Researcher: The target is a GGDEF domain-containing protein from Halomonas.

Target sequence: MGNRSALHQDVAAYSGRSIGLILVDIDFFKQYNDALGHPEGDRLLRLLANLLGDALGAEATLYRLGGDEFAALLPCPTDQALTQYCEALQVELEAAQFSHPAHPDNKDVTLSIGGARFVADANSFAMAYEAADKALYQVKTAGRDGWQVTASA

Starting binder: DELADFERAFRRDARLVRRAIRRLFAIIRAAGDISPEEFRRKFRRQVRIVKRHLRILFGFAQDIEEVRRR

Predicted structure:
């Protein structure tokens, strides 16, 4: 799984294509680690990486940006396709029912997800990242456990 | 190019639908091992998952049809 540098570099491989960026945070991951220990936190990270790959498909490239943050790049011809990818991810997470014994809302593991679609070029990634990050922030402030995408222009 | 992207998305979600239906049948096979209330809860939940993935699948099918019409 790539890192932030790999994410930035890999956008060049999509040059001229319409692609989606999906940012994913694990809700209350600190509380998960505090309750279960870091080895169980690492196991959850591996389970979520597998879920992301399975839900988004072989065309998606996955990245780990931090301790509780993932990203995906994938072909994304329309805004509707981006929403469908985020929905598929949310459905698969709900189906998986990964236990979170310290979730403040008494839920299984939940994710906050933000997405943006853009035409890949050397200069467009930074704006797309800001848009996806803004959408992610809005999910987190609205109560987590969900997804939003930023509308194109 | 655009058609190929939609076709791959369609195939991906078709795989997820097949898996969701497989899980639905597993719940049916295990019905005798759980209470009627637990069965109804699991069954209804899994049907909802199948429906959500079918809705996604039909969205991509419409995209494919629209692209081929151009």

Modeller: Every structure here, and every gain, loss or tie in binding, is computed rather than measured.

Researcher: Characterise the binding outcome of A9M.

Modeller: Impaired binding is predicted. In the binder's first helix, Ala9 rests against target Tyr85. Methionine also reaches target Pro77 and Ala81, but binder Phe60 loses Tyr85, so the larger side chain may crowd its neighbour. The starting design remains the incumbent, the best so far.

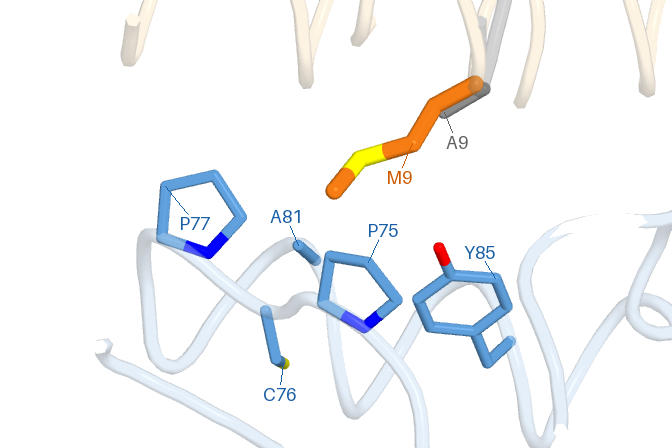
A9M near target Pro77, Ala81 and Tyr85, with the old side chain gray, the new one orange and target residues blue. Here and below, any dashes link polar atoms that lie close in one sampled model; the discussion ignores those that don't recur across predictions.

Researcher: If D5M goes in, what happens to binding?

Modeller: Predicted binding stays put. Methionine keeps the packing on target Pro75 and Pro77 but gives up the salt bridge to target Arg17, which appears dispensable. Asp5 stays.

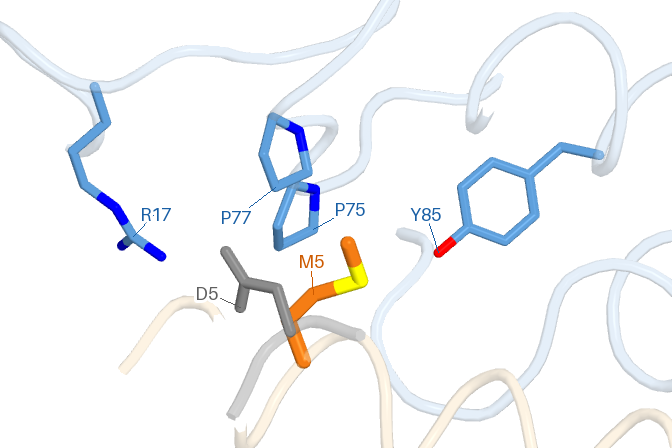
D5M near target Arg17, Pro75 and Pro77.

Researcher: True or false: R12Q weakens binding.

Modeller: False, it is predicted to strengthen it. Arg12, in the first helix, hydrogen-bonds to the backbone of target Ala55. Glutamine lets go of target Tyr85 but bonds to the backbone of both Asp54 and Ala55, still packing on Leu56 and Gly57. A shorter, neutral amide seems to suit this helix end. The variant becomes the incumbent.

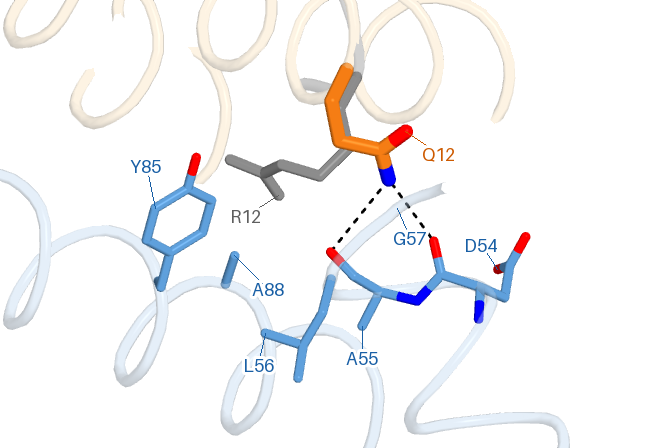
R12Q beside target Asp54, Ala55, Leu56 and Gly57.

Researcher: Does binding get worse or better with D63M?

Modeller: Better, the predictions say. In the second helix, Asp63 hydrogen-bonds to target Gln80, whereas methionine packs on Gln80 and Ala81. It probably extends the hydrophobic patch around binder Phe60 and avoids partly burying a charge. Met63 is carried forward.

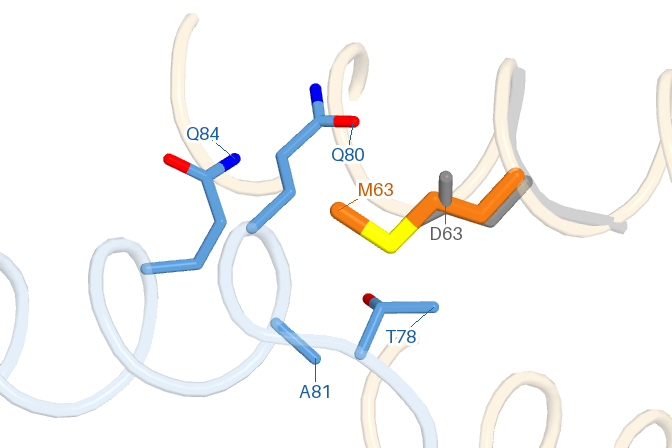
D63M beside target Gln80 and Ala81.

Researcher: How would you characterise F60T?

Modeller: Predicted binding is severely impaired. Binder Phe60 lies across target Ala81, Gln84 and Tyr85, and with threonine no reliable bound arrangement emerges. A small polar side chain presumably cannot replace that broad ring. Phe60 stays.

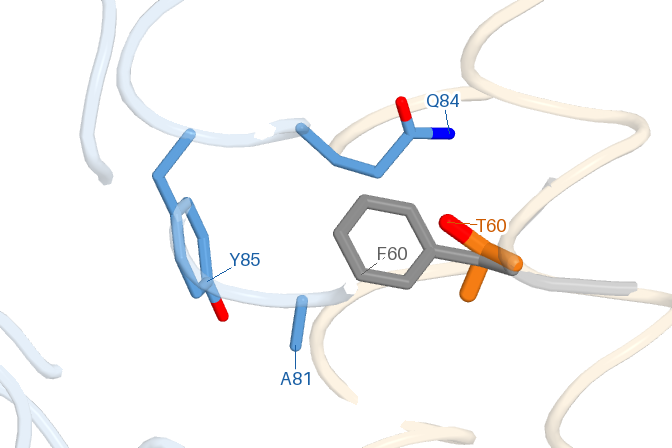
F60T laid onto the earlier design's pose, near target Ala81, Gln84 and Tyr85.

Researcher: What happens with D1S?

Modeller: Computed binding holds level. Neither residue at the binder's tip makes lasting contact with the target, and the incumbent stands.

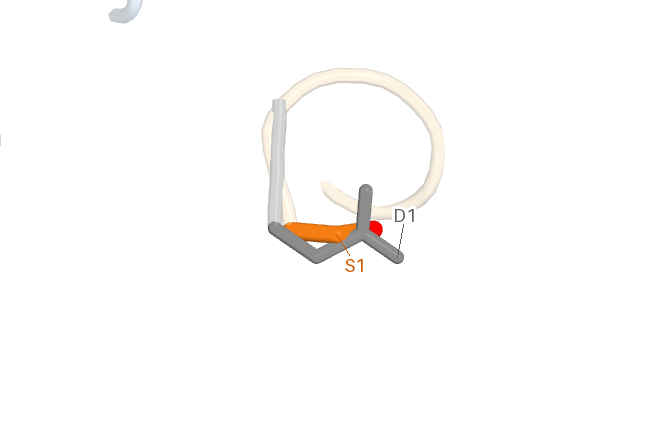
D1S, with no target residue close enough to draw.

Researcher: True or false: Q12E+R15L makes a weaker binder.

Modeller: True, far weaker in the predictions. Glu12 trades the backbone bonds to target Asp54 and Ala55 for one to Ala58. Leu15 loses arginine's hydrogen bond and salt bridge to Asp54. Adding negative charge while removing positive charge near an aspartate plausibly hurts, though the blame cannot be divided. Neither is kept.

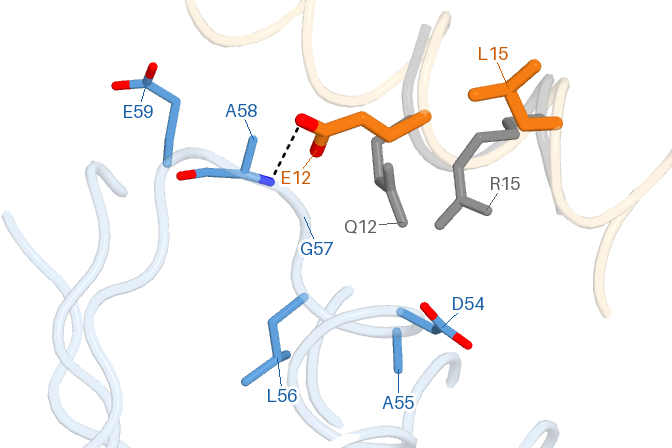
Q12E+R15L near target Asp54, Ala55 and Ala58.

Researcher: Is R19L worse or better?

Modeller: Worse, as modelled. Binder Arg19 forms salt bridges with target Asp54 and Glu92, while leucine only grazes Glu92. Binder Arg23 picks up Glu92, but Arg15 loses its bridge to Asp54. This acidic patch seems to favor a positive charge, and Arg19 stays.

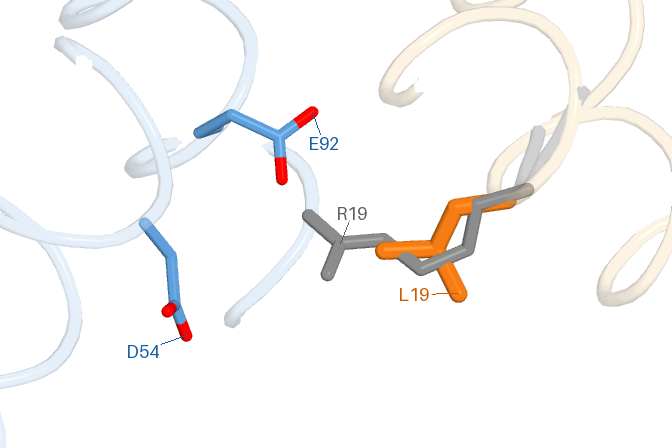
R19L with target Asp54 and Glu92.

Researcher: Characterise Q12H+R45Y.

Modeller: Impaired binding is expected. His12 keeps the backbone bonds and adds one to target Gly57, but no longer packs on Leu56, and binder Arg15 loses Asp54. In the second helix, Tyr45 keeps arginine's bond to the target Glu94 backbone but not to Ala95. Either mutation could be responsible, and both are dropped.

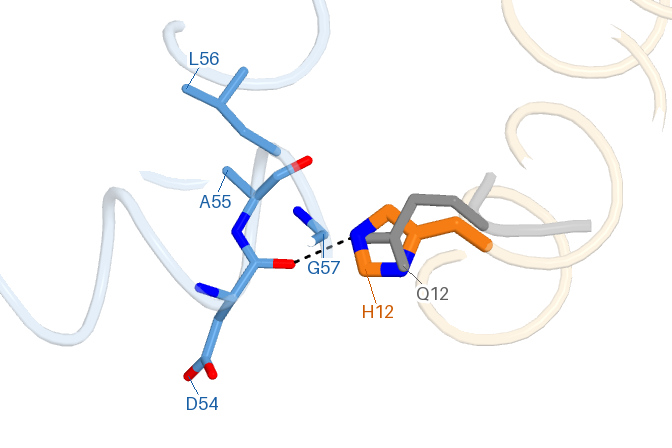
Q12H beside target Asp54, Ala55, Leu56 and Gly57.

Researcher: Suppose E2D is introduced. What happens?

Modeller: Predicted binding stays where it is. Both acids pack on target Pro77, so length seems unimportant here. Glu2 remains.

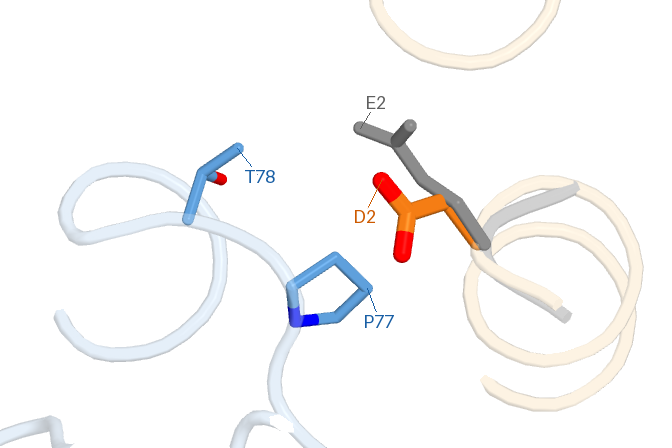
E2D near target Pro77 and Thr78.

Researcher: True or false: L16H weakens binding.

Modeller: True, by prediction. Binder Leu16 packs on target Ala55 and Glu92. Histidine leaves Ala55 and bonds to the Asp54 backbone, while binder Arg15 loses its own bond there and Gln12 loses Ala55 and Leu56. The polar ring appears to disrupt its neighbours, so Leu16 stays.

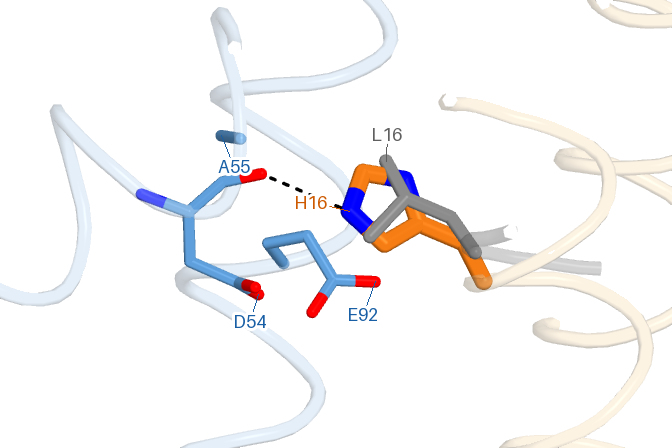
L16H among target Asp54, Ala55 and Glu92.

Researcher: Does A9G+D13A make binding worse or better?

Modeller: Better, in the predictions. Gly9 only brushes target Tyr85, where alanine packed. Binder Asp13 hardly reached target Ala88, and Ala13 has no stable contact. Binder Arg23 gains a salt bridge to target Glu92, but other contacts disappear, so the contacts do not explain the gain. The pair joins the incumbent.

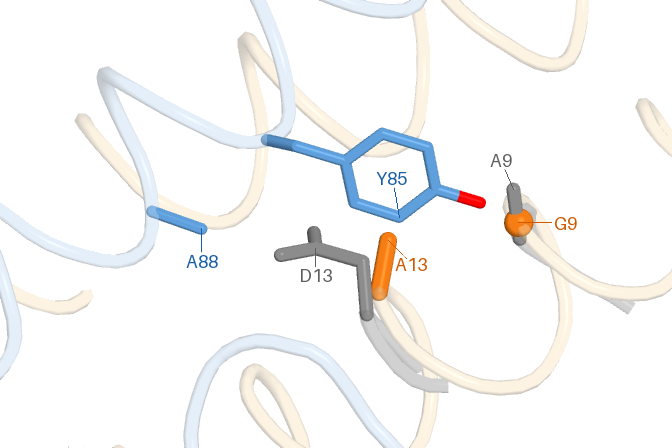
A9G+D13A near target Tyr85 and Ala88.

Researcher: What is the outcome of F6L+R15K?

Modeller: Essentially unchanged predicted binding. Leu6 keeps target Pro77 but loses Thr78, and Lys15 gives up arginine's bond to the target Asp54 backbone. Those contacts look expendable, at least with the positive charge retained. The incumbent stands.

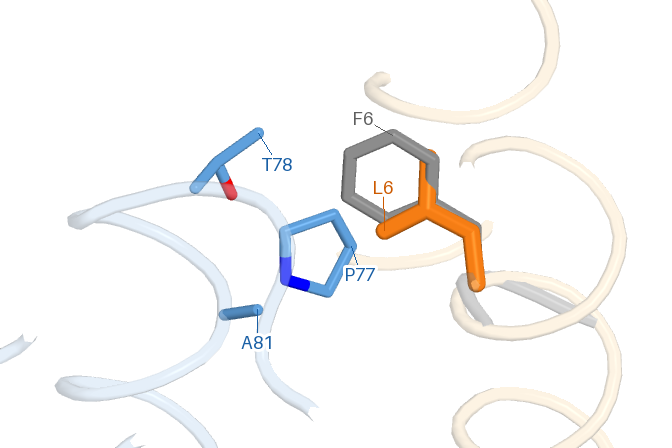
F6L near target Pro77, Thr78 and Ala81.

Researcher: And if M63L goes in?

Modeller: Modelled binding holds steady. Leucine packs on target Gln80 and Ala81 as methionine does, suggesting that hydrophobic character matters more than exact shape. Met63 is retained.

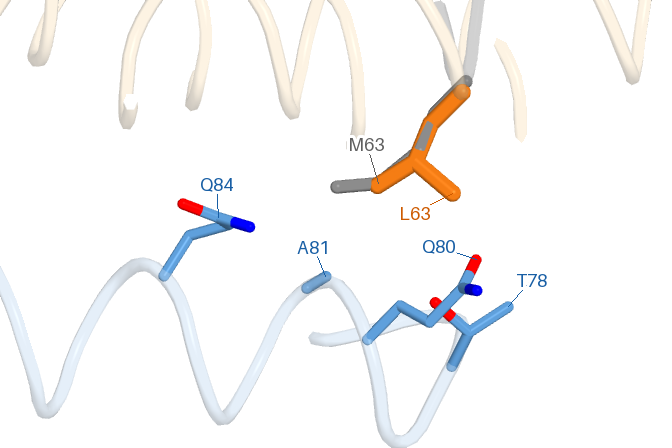
M63L beside target Gln80 and Ala81.

Researcher: True or false: F6I makes a weaker binder.

Modeller: False, predicted binding barely shifts. Like leucine, isoleucine holds target Pro77 and loses Thr78, so an aromatic ring seems optional. Phe6 stays.

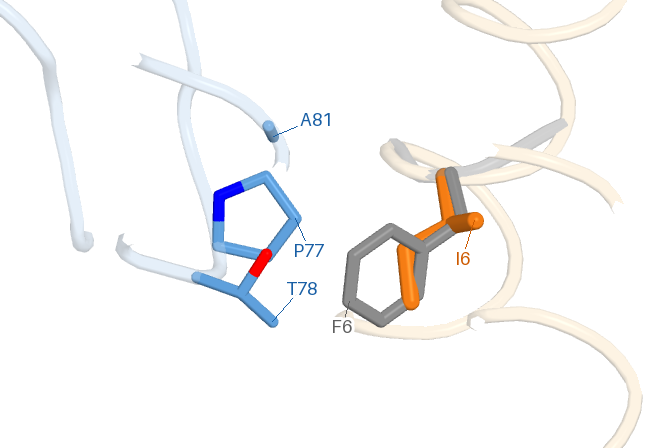
F6I near target Pro77 and Thr78.

Researcher: Worse or better with R45N?

Modeller: Most likely neither, going by the predictions. Binder Arg45 bonds to the target Glu94 backbone and packs on Gln97. Asparagine only skims Gln97, which suggests this edge contributes little. It is not adopted.

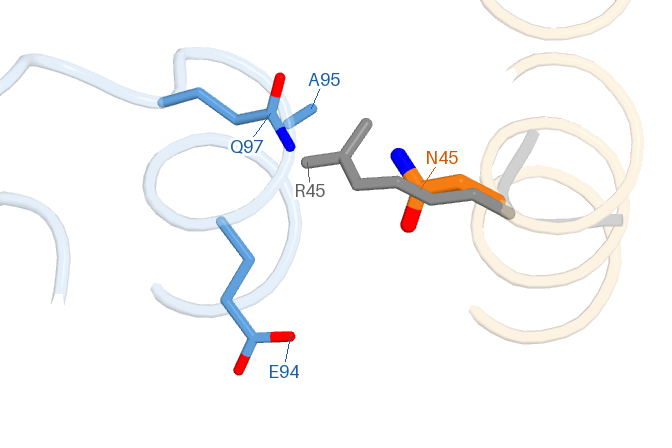
R45N near target Glu94 and Gln97.

Researcher: Characterise R45Q.

Modeller: Binding is predicted to be unchanged. Glutamine replaces arginine's contacts with a hydrogen bond to target Gln97, so the charge again looks unnecessary. Arg45 remains.

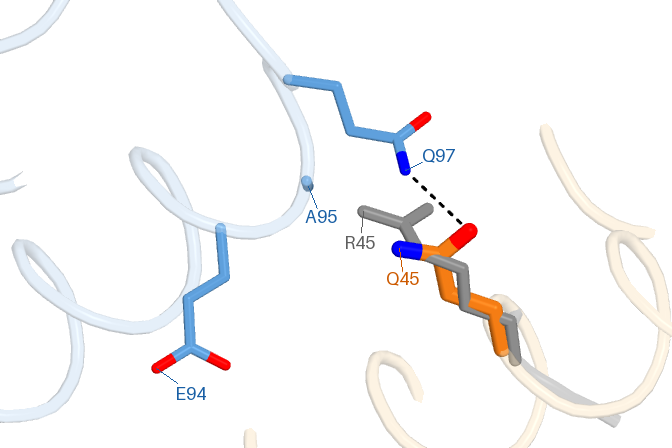
R45Q near target Glu94, Ala95 and Gln97.

Researcher: What happens to binding with R8W+L16Y?

Modeller: Predicted binding decreases. Trp8 packs along target Gly57, Ala58 and Glu59 but forfeits arginine's salt bridge to Glu59. Tyr16 bonds to the target Ala55 backbone and shifts from Glu92 to Ala88, while binder Gln12 loses both backbone bonds. That echoes L16H, although Trp8 may share the blame. Neither is kept.

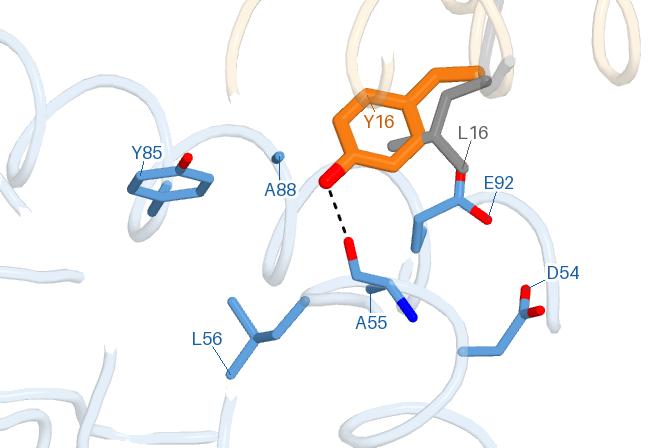
L16Y among target Asp54, Ala55, Ala88 and Glu92.

Researcher: True or false: G9A weakens binding.

Modeller: False, computed binding hardly moves. Alanine, like glycine, only brushes target Tyr85, and Gly9 stays. Since restoring alanine costs nothing apparent, D13A probably supplied the earlier gain, perhaps by removing a poorly partnered charge or stabilising the helix.

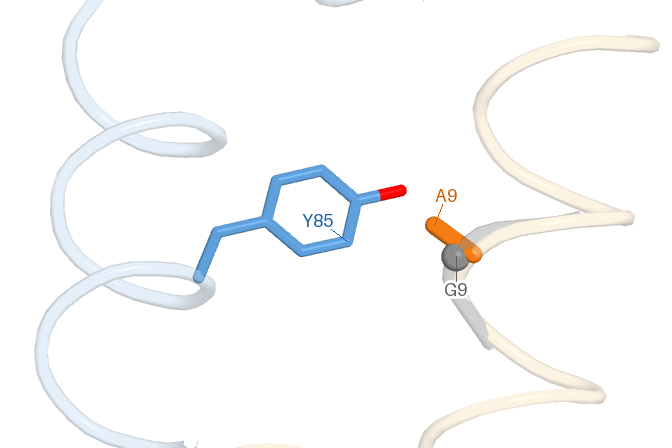
G9A beside target Tyr85.

Researcher: Which design is best overall?

Modeller: The incumbent carrying A9G+R12Q+D13A+D63M. It is predicted to bind far better than the starting design, with a confidently modelled interface.

Final binder: DELADFERGFRQAARLVRRAIRRLFAIIRAAGDISPEEFRRKFRRQVRIVKRHLRILFGFAQMIEEVRRR

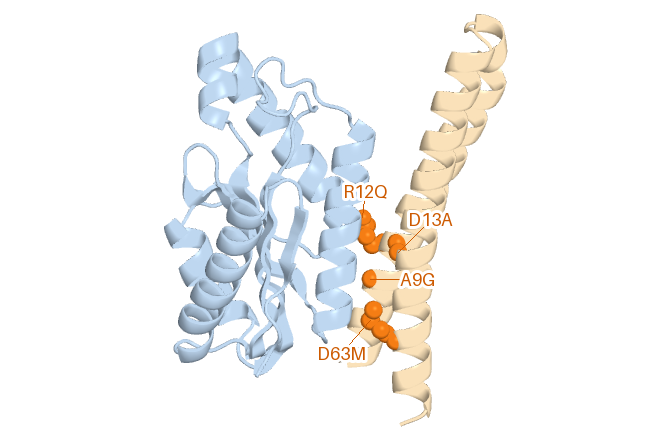
The final complex, with the target pale blue, the binder pale orange and side chains that differ from the start as orange spheres.

Researcher: What does this target want from a binder?

Modeller: The predictions favor a hydrophobic anchor flanked by well-placed polar groups. On the binder's second helix, that means Phe60 against target Ala81, Gln84 and Tyr85, with methionine or leucine at 63 covering Gln80 and Ala81. Binder Ile49, Arg52, His53 and Ile56 line the same target helix, but their preferences are untested.

On the first helix, the predictions favor Gln12 bonding to the backbone of target Asp54 and Ala55, Leu16 packing beside it, and Arg19 facing the acidic patch around target Glu92. Binder position 9 does best small, 13 as alanine, and 15 probably positive. Positions 1, 2, 5, 6 and 45 tolerate some substitution.

They disfavor a small polar residue at binder position 60, aspartate at 63, bulk at 9, a polar ring at 16, and stripping positive charge from beside target Asp54 and Glu92.